Changes to a minibinder against SoxR

The target was the redox-sensitive transcriptional activator SoxR from Pseudomonadota.

Target sequence: MLSVGEVASRAGIAVSAVHFYEKKGLISSTRNQGNQRRFARDVLRRIAVIKVAQQVGLSLEEIKDALKTLPQDKAPTSTQWEAISSIWRESYSRRSKT

Starting binder sequence: DEEEEEEALRSAKGFIELLRELLEFAKEQGNEEAIRAIMFVAYNFLNGEAEKSEDYEKLFQDSLERMRKILGDEKFEKVMKEIEQ

In silico complex, binder last:
């Protein structure tokens, strides 16, 4: 389990960006006995996906909708990754046609 | 156990396939920032996982070769140099 500071450091983003992603429902945390936020290590891969999806021009709403199918506390299955690929492939193909 | 390791490897392959498709989109658009971001994420993930087993090392090498084919030798080498700084 990682603290918010460890997530920010390892993901290469500000702590405020971690809070923003959590507020938007893109990632989630639990609380330890000290009432401190804790994140599963798999959140780092989730944040990496969010970042690269934004870079290719997907909106946060599109990203959130796709990520609804993924677990928050463990690695997604290969089928779950493929489902995201299919959704984004359809969206991106429409944008690329001219 | 063996089933858990097989599932983790399949999950890693699925993640890399997503990144590979995004890389194709970014290249098609000429989006250099996205190319760099995708390659950075893919390389760091694969490099960090390669120590786990020979299967992960093979995934690492196979995935880099596929990404080289997408980008072409020149662009791939340039991006890899930038990532390794």
């Amino acid at each position: 389990m990682l603290s918010v500071g460890e997530v920010a450091s390892r993901a290469g983003i500000a702590v405020s960006a971690v809070h923003f992603y959590e507020k938007k429902g893109l990632i989630s945390s639990t609380r330890n006995q000290g009432n401190q936020r804790r994140f599963a290590r798999d959140v780092l891969r989730r944040i990496a996906v969010i970042k690269v999806a934004q870079q290719v021009g997907l909106s946060l709403e599109e990203i959130k909708d796709a990520l609804k199918t993924l677990p928050q506390d463990k690695a997604p299955t290969s089928t779950q990754w493929e489902a995201i690929s299919s959704i984004w492939r359809e969206s991106y193909s429409r944008r690329s046609k001219t | 156990d063996e089933e858990e390791e097989e599932e983790a490897l399949r999950s890693a392959k699925g993640f890399i396939e997503l990144l590979r498709e995004l890389l194709e989109f970014a290249k098609e658009q000429g989006n250099e920032e996205a190319i760099r971001a995708i390659m950075f994420v893919a390389y760091n993930f694969l490099n960090g996982e390669a120590e786990k087993s020979e299967d992960y090392e093979k995934l690492f090498q196979d995935s880099l070769e596929r990404m080289r084919k997408i980008l072409g030798d020149e662009k791939f080498e340039k991006v890899m140099k930038e990532i390794e700084q």

All structures and outcomes here were computed rather than measured, and real binding may differ.

Trial 1 made p.Glu21Gly/p.Phe25Leu in helix 1 of the starting binder, the initial reference, and the predicted result was essentially no change in binding. Glycine gave up the salt bridge from Glu21 to the target's Arg89. Leu25 kept the phenylalanine's contact with target Tyr92 and added target Val56, which binder Gln29 now also packed against. The extra packing may have offset the lost charge pair. Neither change was kept.

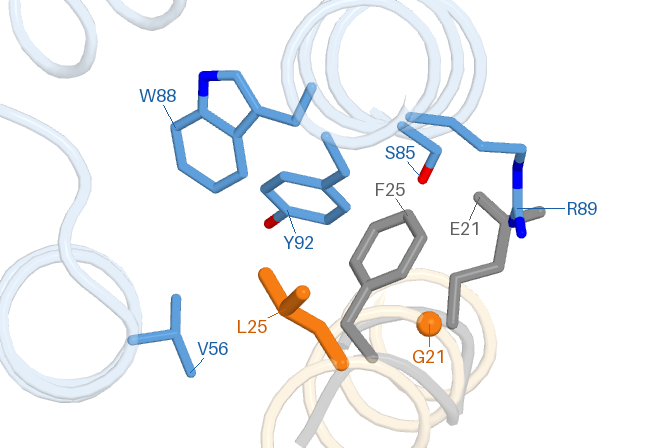
Close-up of p.Glu21Gly/p.Phe25Leu with target Val56, Arg89 and Tyr92, showing old side chains in gray, new ones in orange and target residues in blue. These views use one predicted model apiece and draw its polar contacts as dashes; only those that persist from model to model count as bonds in the text.

In trial 2, the mutant p.Phe15Tyr/p.Gln29Arg was classed as affinity-enhancing in the prediction. Both positions lay in helix 1. Tyr15 rested against the target's Arg45, Val49 and Trp81, as phenylalanine had. Gln29 had grazed target Val56 and Tyr92, and Arg29 was similarly peripheral, near Tyr92, Arg95 and Ser96. These contacts did not explain the gain or show which change supplied it. This design became the reference.

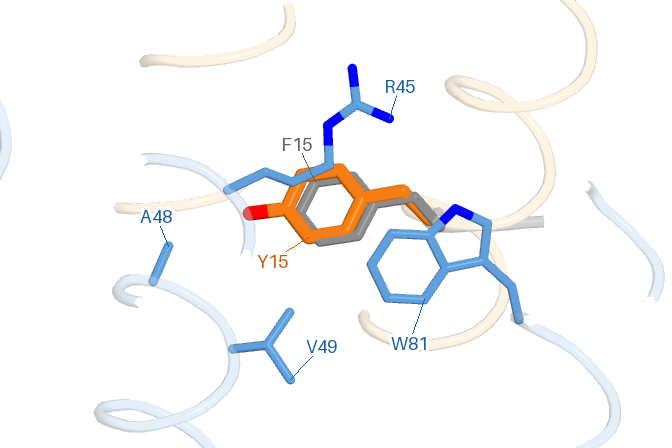
Position 15 with p.Phe15Tyr, beside target Arg45, Val49 and Trp81.

For trial 3, p.Tyr15Trp/p.Ala34Gln, the predicted binding outlook was strongly negative. Trp15 kept the tyrosine's partners and reached the target's Arg46, Leu67 and Leu70, while Gln34 in helix 2 retained only Val56 of alanine's contacts with target Gln55 and Val56. The binder shifted, forming new contacts that included a salt bridge from its Glu49 to target Arg45, but its Ser11 lost the hydrogen bonds to target Pro76 and Trp81. Either larger side chain could have displaced it. The reference stayed.

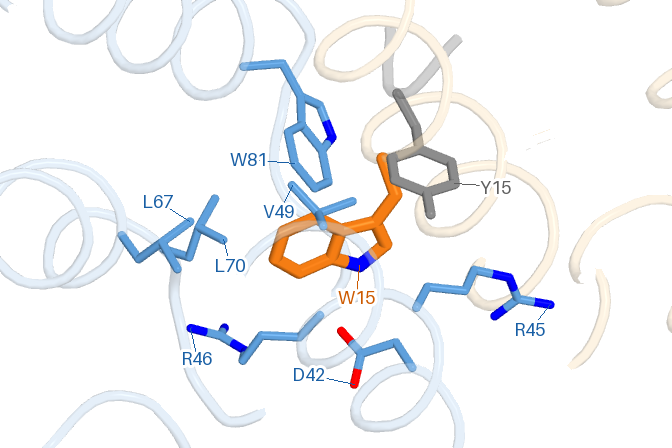
The p.Tyr15Trp change among target Arg45, Arg46, Val49, Leu67, Leu70 and Trp81.

With p.Phe25Tyr/p.Ile38Met introduced in trial 4, the computed affinity fell. Tyr25 lay against the target's Val56 and Tyr92, as Phe25 did in the reference. In helix 2, Met38 kept isoleucine's contact with target Val52 and extended to Val56, while binder Leu22 lost target Tyr92. An added hydroxyl or a more flexible chain may have disturbed this nonpolar cluster, and both changes were dropped.

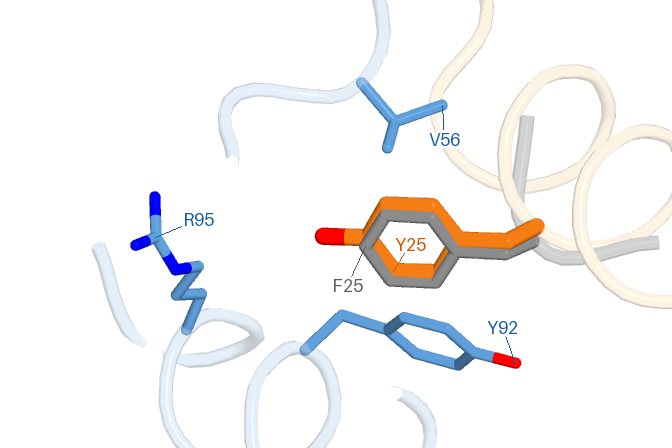
View of p.Phe25Tyr with target Val56, Tyr92 and Arg95.

As a result of p.Leu18Glu in trial 5, much of the predicted affinity was lost. Leu18, in helix 1, had nestled among the target's Trp81, Ile84, Ser85 and Trp88, whereas the variant could not be placed on the target with confidence. Burying a carboxylate among mostly hydrophobic side chains probably cost too much, so leucine remained.

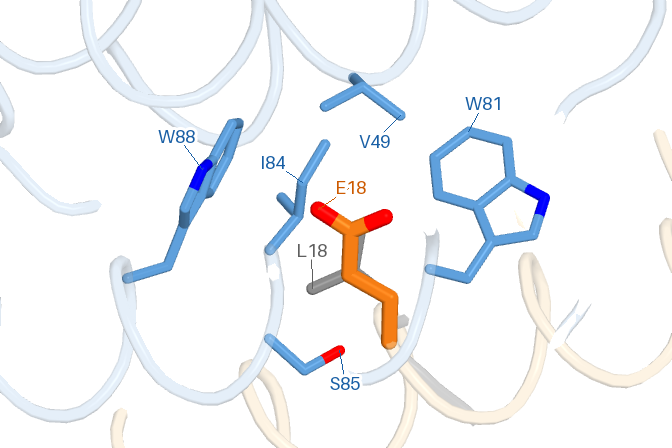
The p.Leu18Glu change beside target Val49, Trp81, Ile84, Ser85 and Trp88.

Against the target, the p.Arg29Ala/p.Phe45Leu variant of trial 6 was predicted to perform far worse than the reference. Ala29 brushed only target Tyr92, no longer approaching Arg95 or Ser96. Binder Leu45, in helix 2, still met the target's Arg45, but without an aromatic face to lay against it. Binder Phe25 traded target Val56 for Arg89, and Leu22 lost target Tyr92. Either shortening might have loosened the fit, and the variant was set aside.

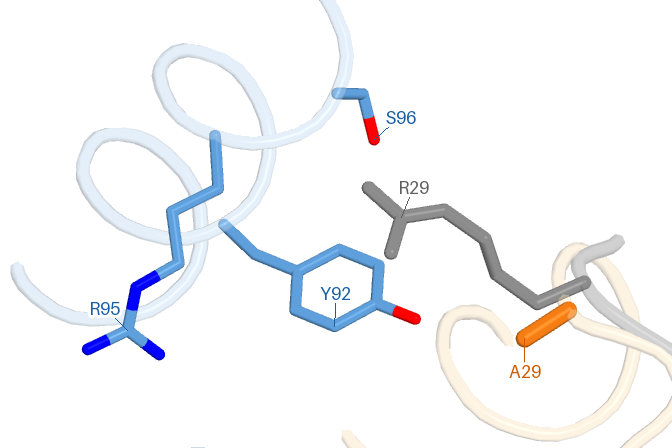
Close-up of p.Arg29Ala near target Tyr92, Arg95 and Ser96.

Trial 7 gave the binder p.Gly14Asp/p.Phe25Arg, and the modelled result was a severe loss of binding. In helix 1, Gly14 had sat just within reach of the target's Ser78 and Trp81, and Phe25 had covered target Val56 and Tyr92. No reliable binding arrangement emerged for the variant. Charge beside the tryptophan or on the nonpolar patch could have been responsible, and neither change went forward.

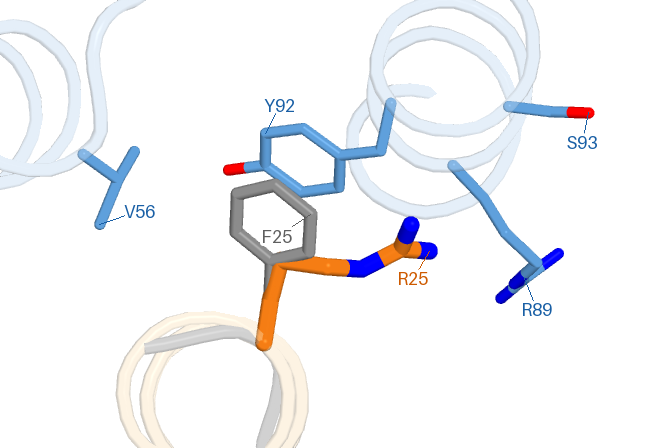
The p.Phe25Arg change laid onto the earlier design's pose, with target Val56, Arg89 and Tyr92.

In trial 8, p.Gly14Phe/p.Leu22Met was classed as affinity-reducing in the prediction. Phe14 pressed against the target's Ser78, Trp81 and Glu82, where glycine had made little contact. Met22, also in helix 1, spread from leucine's partner Tyr92 to target Val52, Ala53, Val56 and Trp88. Binder Glu7 gained contacts with target Thr77 and Ser78, but the backbone of binder Ser11 lost its hydrogen bond to Trp81. That bond may have mattered more than the wider packing. The reference stood.

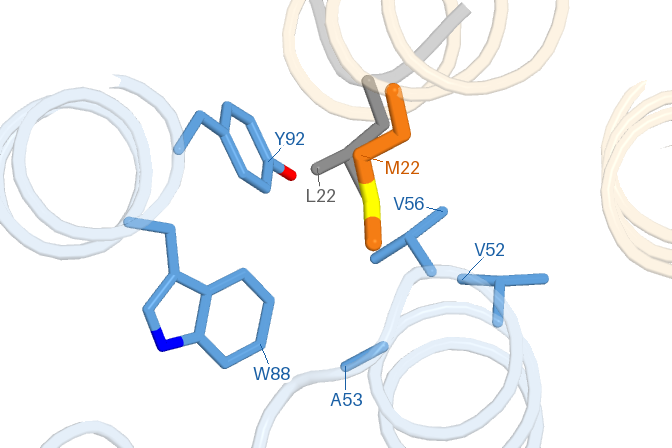
View of p.Leu22Met among target Val52, Ala53, Val56, Trp88 and Tyr92.

Trial 9 tested p.Ala34Arg, for which the computed binding outlook was very poor. Ala34 had fitted against the target's Gln55 and Val56. Arg34 instead hydrogen-bonded to the backbone of target Gly57, packed against Gly57 and Leu58, and formed a salt bridge with Glu62, with the binder in a different pose. The original arrangement apparently lacked room for a long side chain here, so alanine was retained.

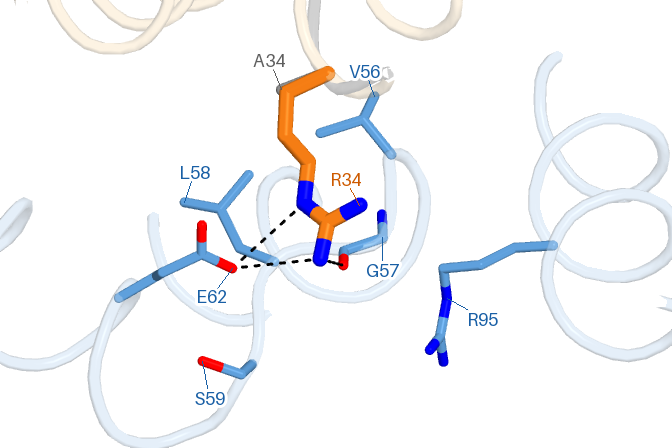
The p.Ala34Arg change with the old binder laid onto the new pose, showing target Gly57, Leu58 and Glu62.

With p.Tyr15Lys introduced in trial 10, the predicted affinity dropped steeply. The ring of Tyr15 had lain against the target's Arg45, Val49 and Trp81, and the lysine variant yielded no trustworthy pose. Lysine removed that flat surface and would have put a positive charge near the arginine, both plausible causes. Tyrosine stayed.

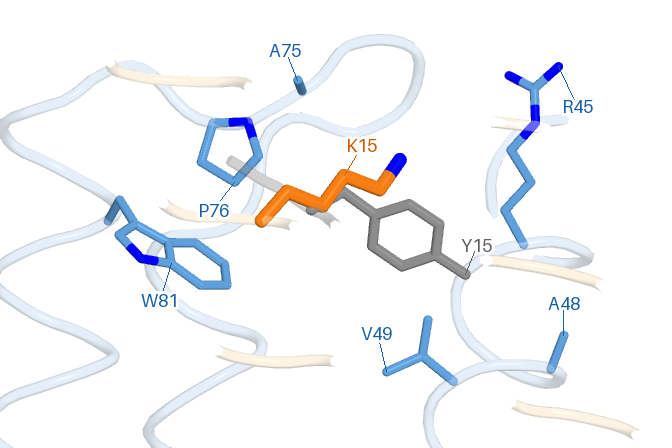
Close-up of p.Tyr15Lys with target Arg45, Val49 and Trp81.

In trial 11, p.Ala37His brought a large loss of predicted affinity. Ala37, in helix 2, had touched the target's Gln55, and histidine added Lys51 and Val52. Target Val52 gained contact with binder Leu22 but lost binder Val41, suggesting that the bulky, polar ring upset the seating of helix 2. The change was discarded.

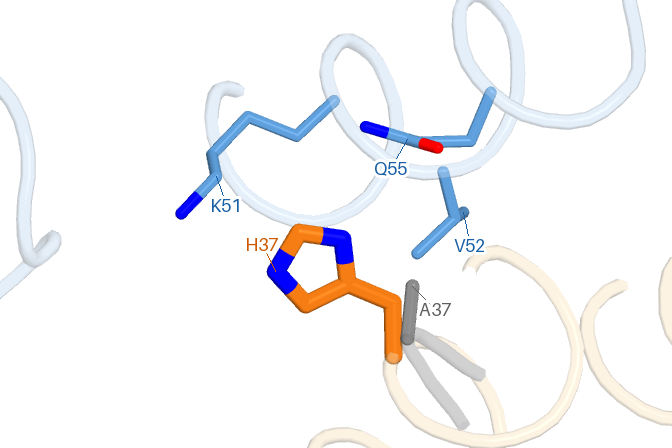
The p.Ala37His change next to target Lys51, Val52 and Gln55.

The p.Leu18Val variant of trial 12 was predicted to perform on par with the reference. Valine kept leucine's contacts with the target's Trp81, Ile84 and Trp88 but fell short of Ser85. Binder Leu22 moved from target Tyr92 to Val52, and Phe25 picked up target Trp88 and Arg89. Taken with the glutamate result, this suggested that nonpolar character mattered more than exact size at position 18. The reference kept leucine.

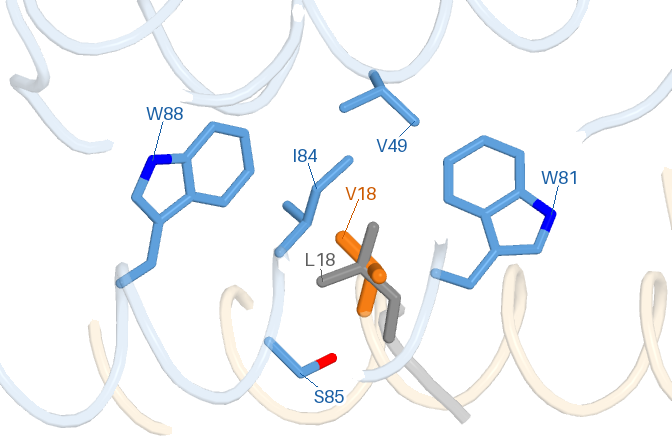
View of p.Leu18Val with target Trp81, Ile84, Ser85 and Trp88.

When the binder took on p.Arg10Asn/p.Ala34Glu in trial 13, the expected result was much weaker binding. Position 10, in helix 1, only skimmed the target's Ser78 with either residue. Glu34 kept alanine's contacts with target Gln55 and Val56, and binder Leu22 gained target Val52, but Asn31 in the binder's loop lost its hydrogen bond to the Gln55 backbone. This again fitted a need for a small residue at 34, although an effect of Asn10 could not be excluded. Both changes were dropped.

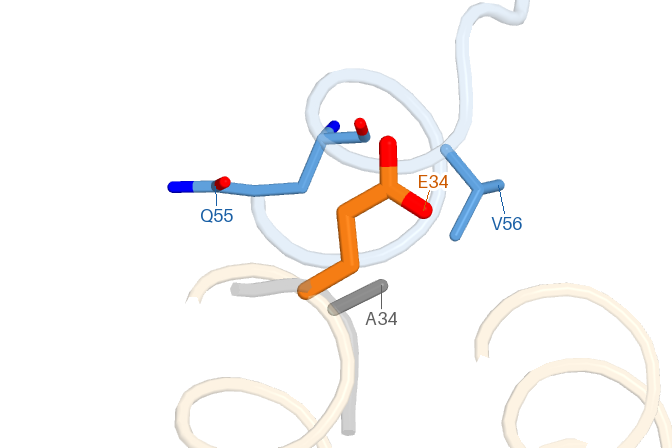
The p.Ala34Glu change against target Gln55 and Val56.

In trial 14, the mutant p.Ala37Val/p.Glu77Asp was classed as affinity-neutral in the prediction. Val37 extended alanine's contact with the target's Gln55 to Lys51 and Val52, and binder Leu19 and Leu22 also met Val52. Position 77, in binder helix 4, had no lasting target contact before or after. Valine reached the same partners as histidine had without displacing binder Val41, perhaps because it was more compact. The reference was unchanged.

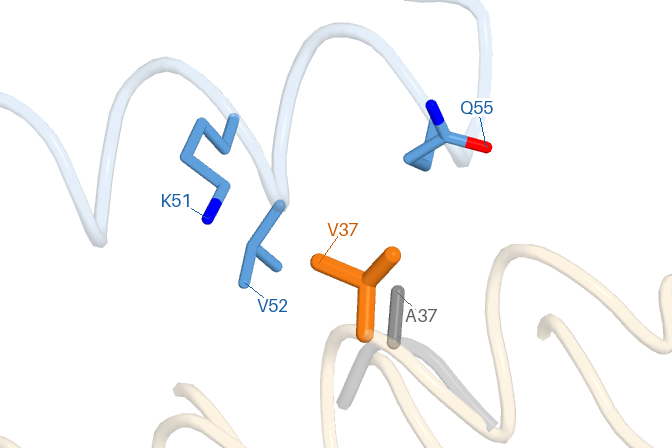
Close-up of p.Ala37Val with target Lys51, Val52 and Gln55.

For p.Glu21Gly alone, in trial 15, the predicted binding outlook was sharply negative. The salt bridge to the target's Arg89 gave way to faint contact with Ser85 and Arg89, and target Tyr92 exchanged binder Leu22 for Arg29. Losing the charge pair, and perhaps some helix stability, was a likely cause. The same change had been tolerated in trial 1, alongside Leu25 and in the starting sequence, so its cost appeared to depend on context. Glu21 was retained.

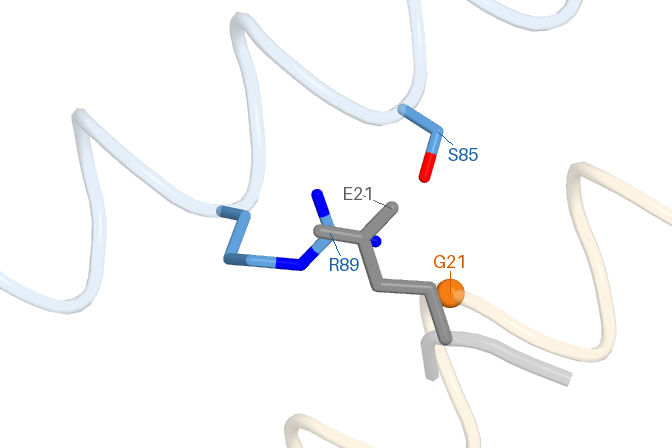
The p.Glu21Gly change beside target Ser85 and Arg89.

With p.Phe45Tyr introduced in trial 16, the computed affinity rose. Binder Tyr45 preserved the ring's packing against the target's Arg45 and added a hydrogen bond to it, and the backbone of binder Ser11 also gained a hydrogen bond to that arginine. The hydroxyl seemed to supply a polar partner for the guanidinium group at no cost in packing. This variant became the reference.

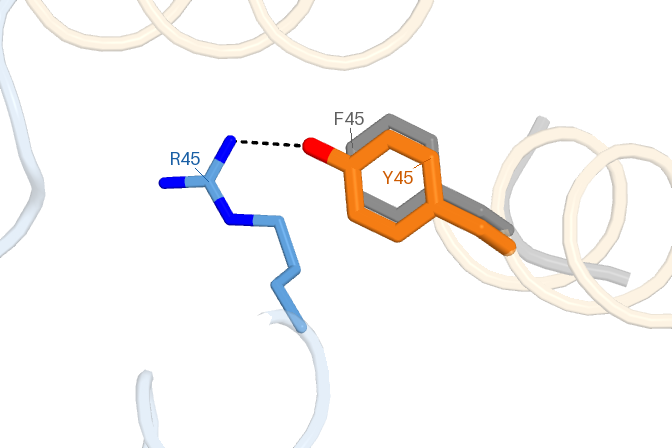
View of binder p.Phe45Tyr with target Arg45.

As a result of p.Leu22Lys/p.Arg29Tyr in trial 17, predicted affinity was greatly reduced. In the reference, Leu22 lay against the target's Trp88 and Tyr92, and Arg29 against target Ser96. The variant had no dependable placement. A charge driven against the aromatic rings was a plausible cause, though Tyr29 may have contributed, and neither change was kept.

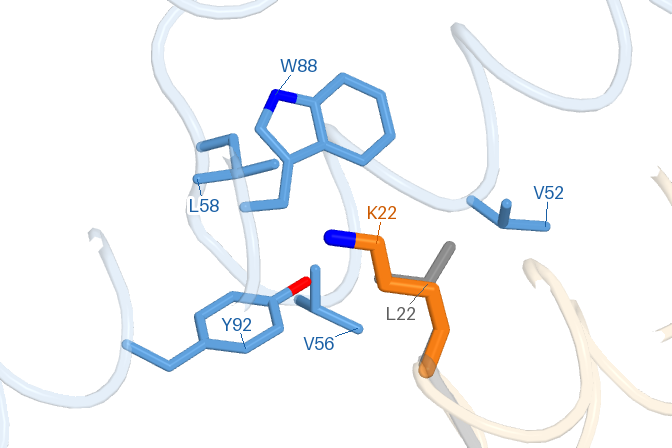
The p.Leu22Lys change laid onto the earlier design's pose, with target Val52, Val56, Trp88 and Tyr92.

The best design overall came from trial 16 and carried p.Phe15Tyr/p.Gln29Arg/p.Phe45Tyr. It was predicted to bind far better than the starting binder, with a confidently modelled interface.

Final binder sequence: DEEEEEEALRSAKGYIELLRELLEFAKERGNEEAIRAIMFVAYNYLNGEAEKSEDYEKLFQDSLERMRKILGDEKFEKVMKEIEQ

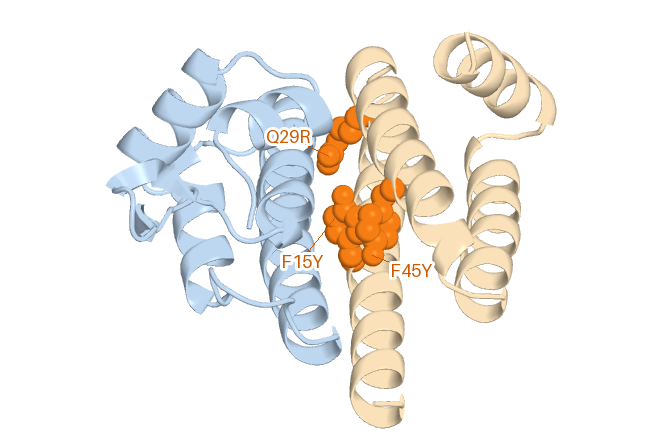
The whole final complex, with the target in pale blue, the binder in pale orange and the side chains that differ from the start as orange spheres.

The predictions favored a nonpolar face on binder helix 1. This meant an aromatic ring at 15 against target Arg45, Val49 and Trp81, leucine or valine at 18 against target Trp81, Ile84 and Trp88, and Leu22 and Phe25 over target Trp88, Tyr92 and Val56. On helix 2, they favored Ala34 and alanine or valine at 37 beside target Gln55, with Ile38 and Val41 covering target Val52.

Around that core, the favored polar contacts ran from binder Ser11 to target Arg45, Pro76 and Trp81, from Glu21 to target Arg89, from Asn31 to the target's Gln55 backbone, and from Tyr45 to target Arg45. Arg29 sat by target Ser96, though its benefit was never separated from that of Tyr15. The predictions argued against charge at binder positions 15 and 18, long side chains at 34, histidine at 37 and removing Glu21 on its own. From paired changes only, they also disfavored tryptophan at 15, charge at 22 or 25 and replacing Gly14. Extra contacts tended not to help when they came at the expense of the existing pose or hydrogen bonds.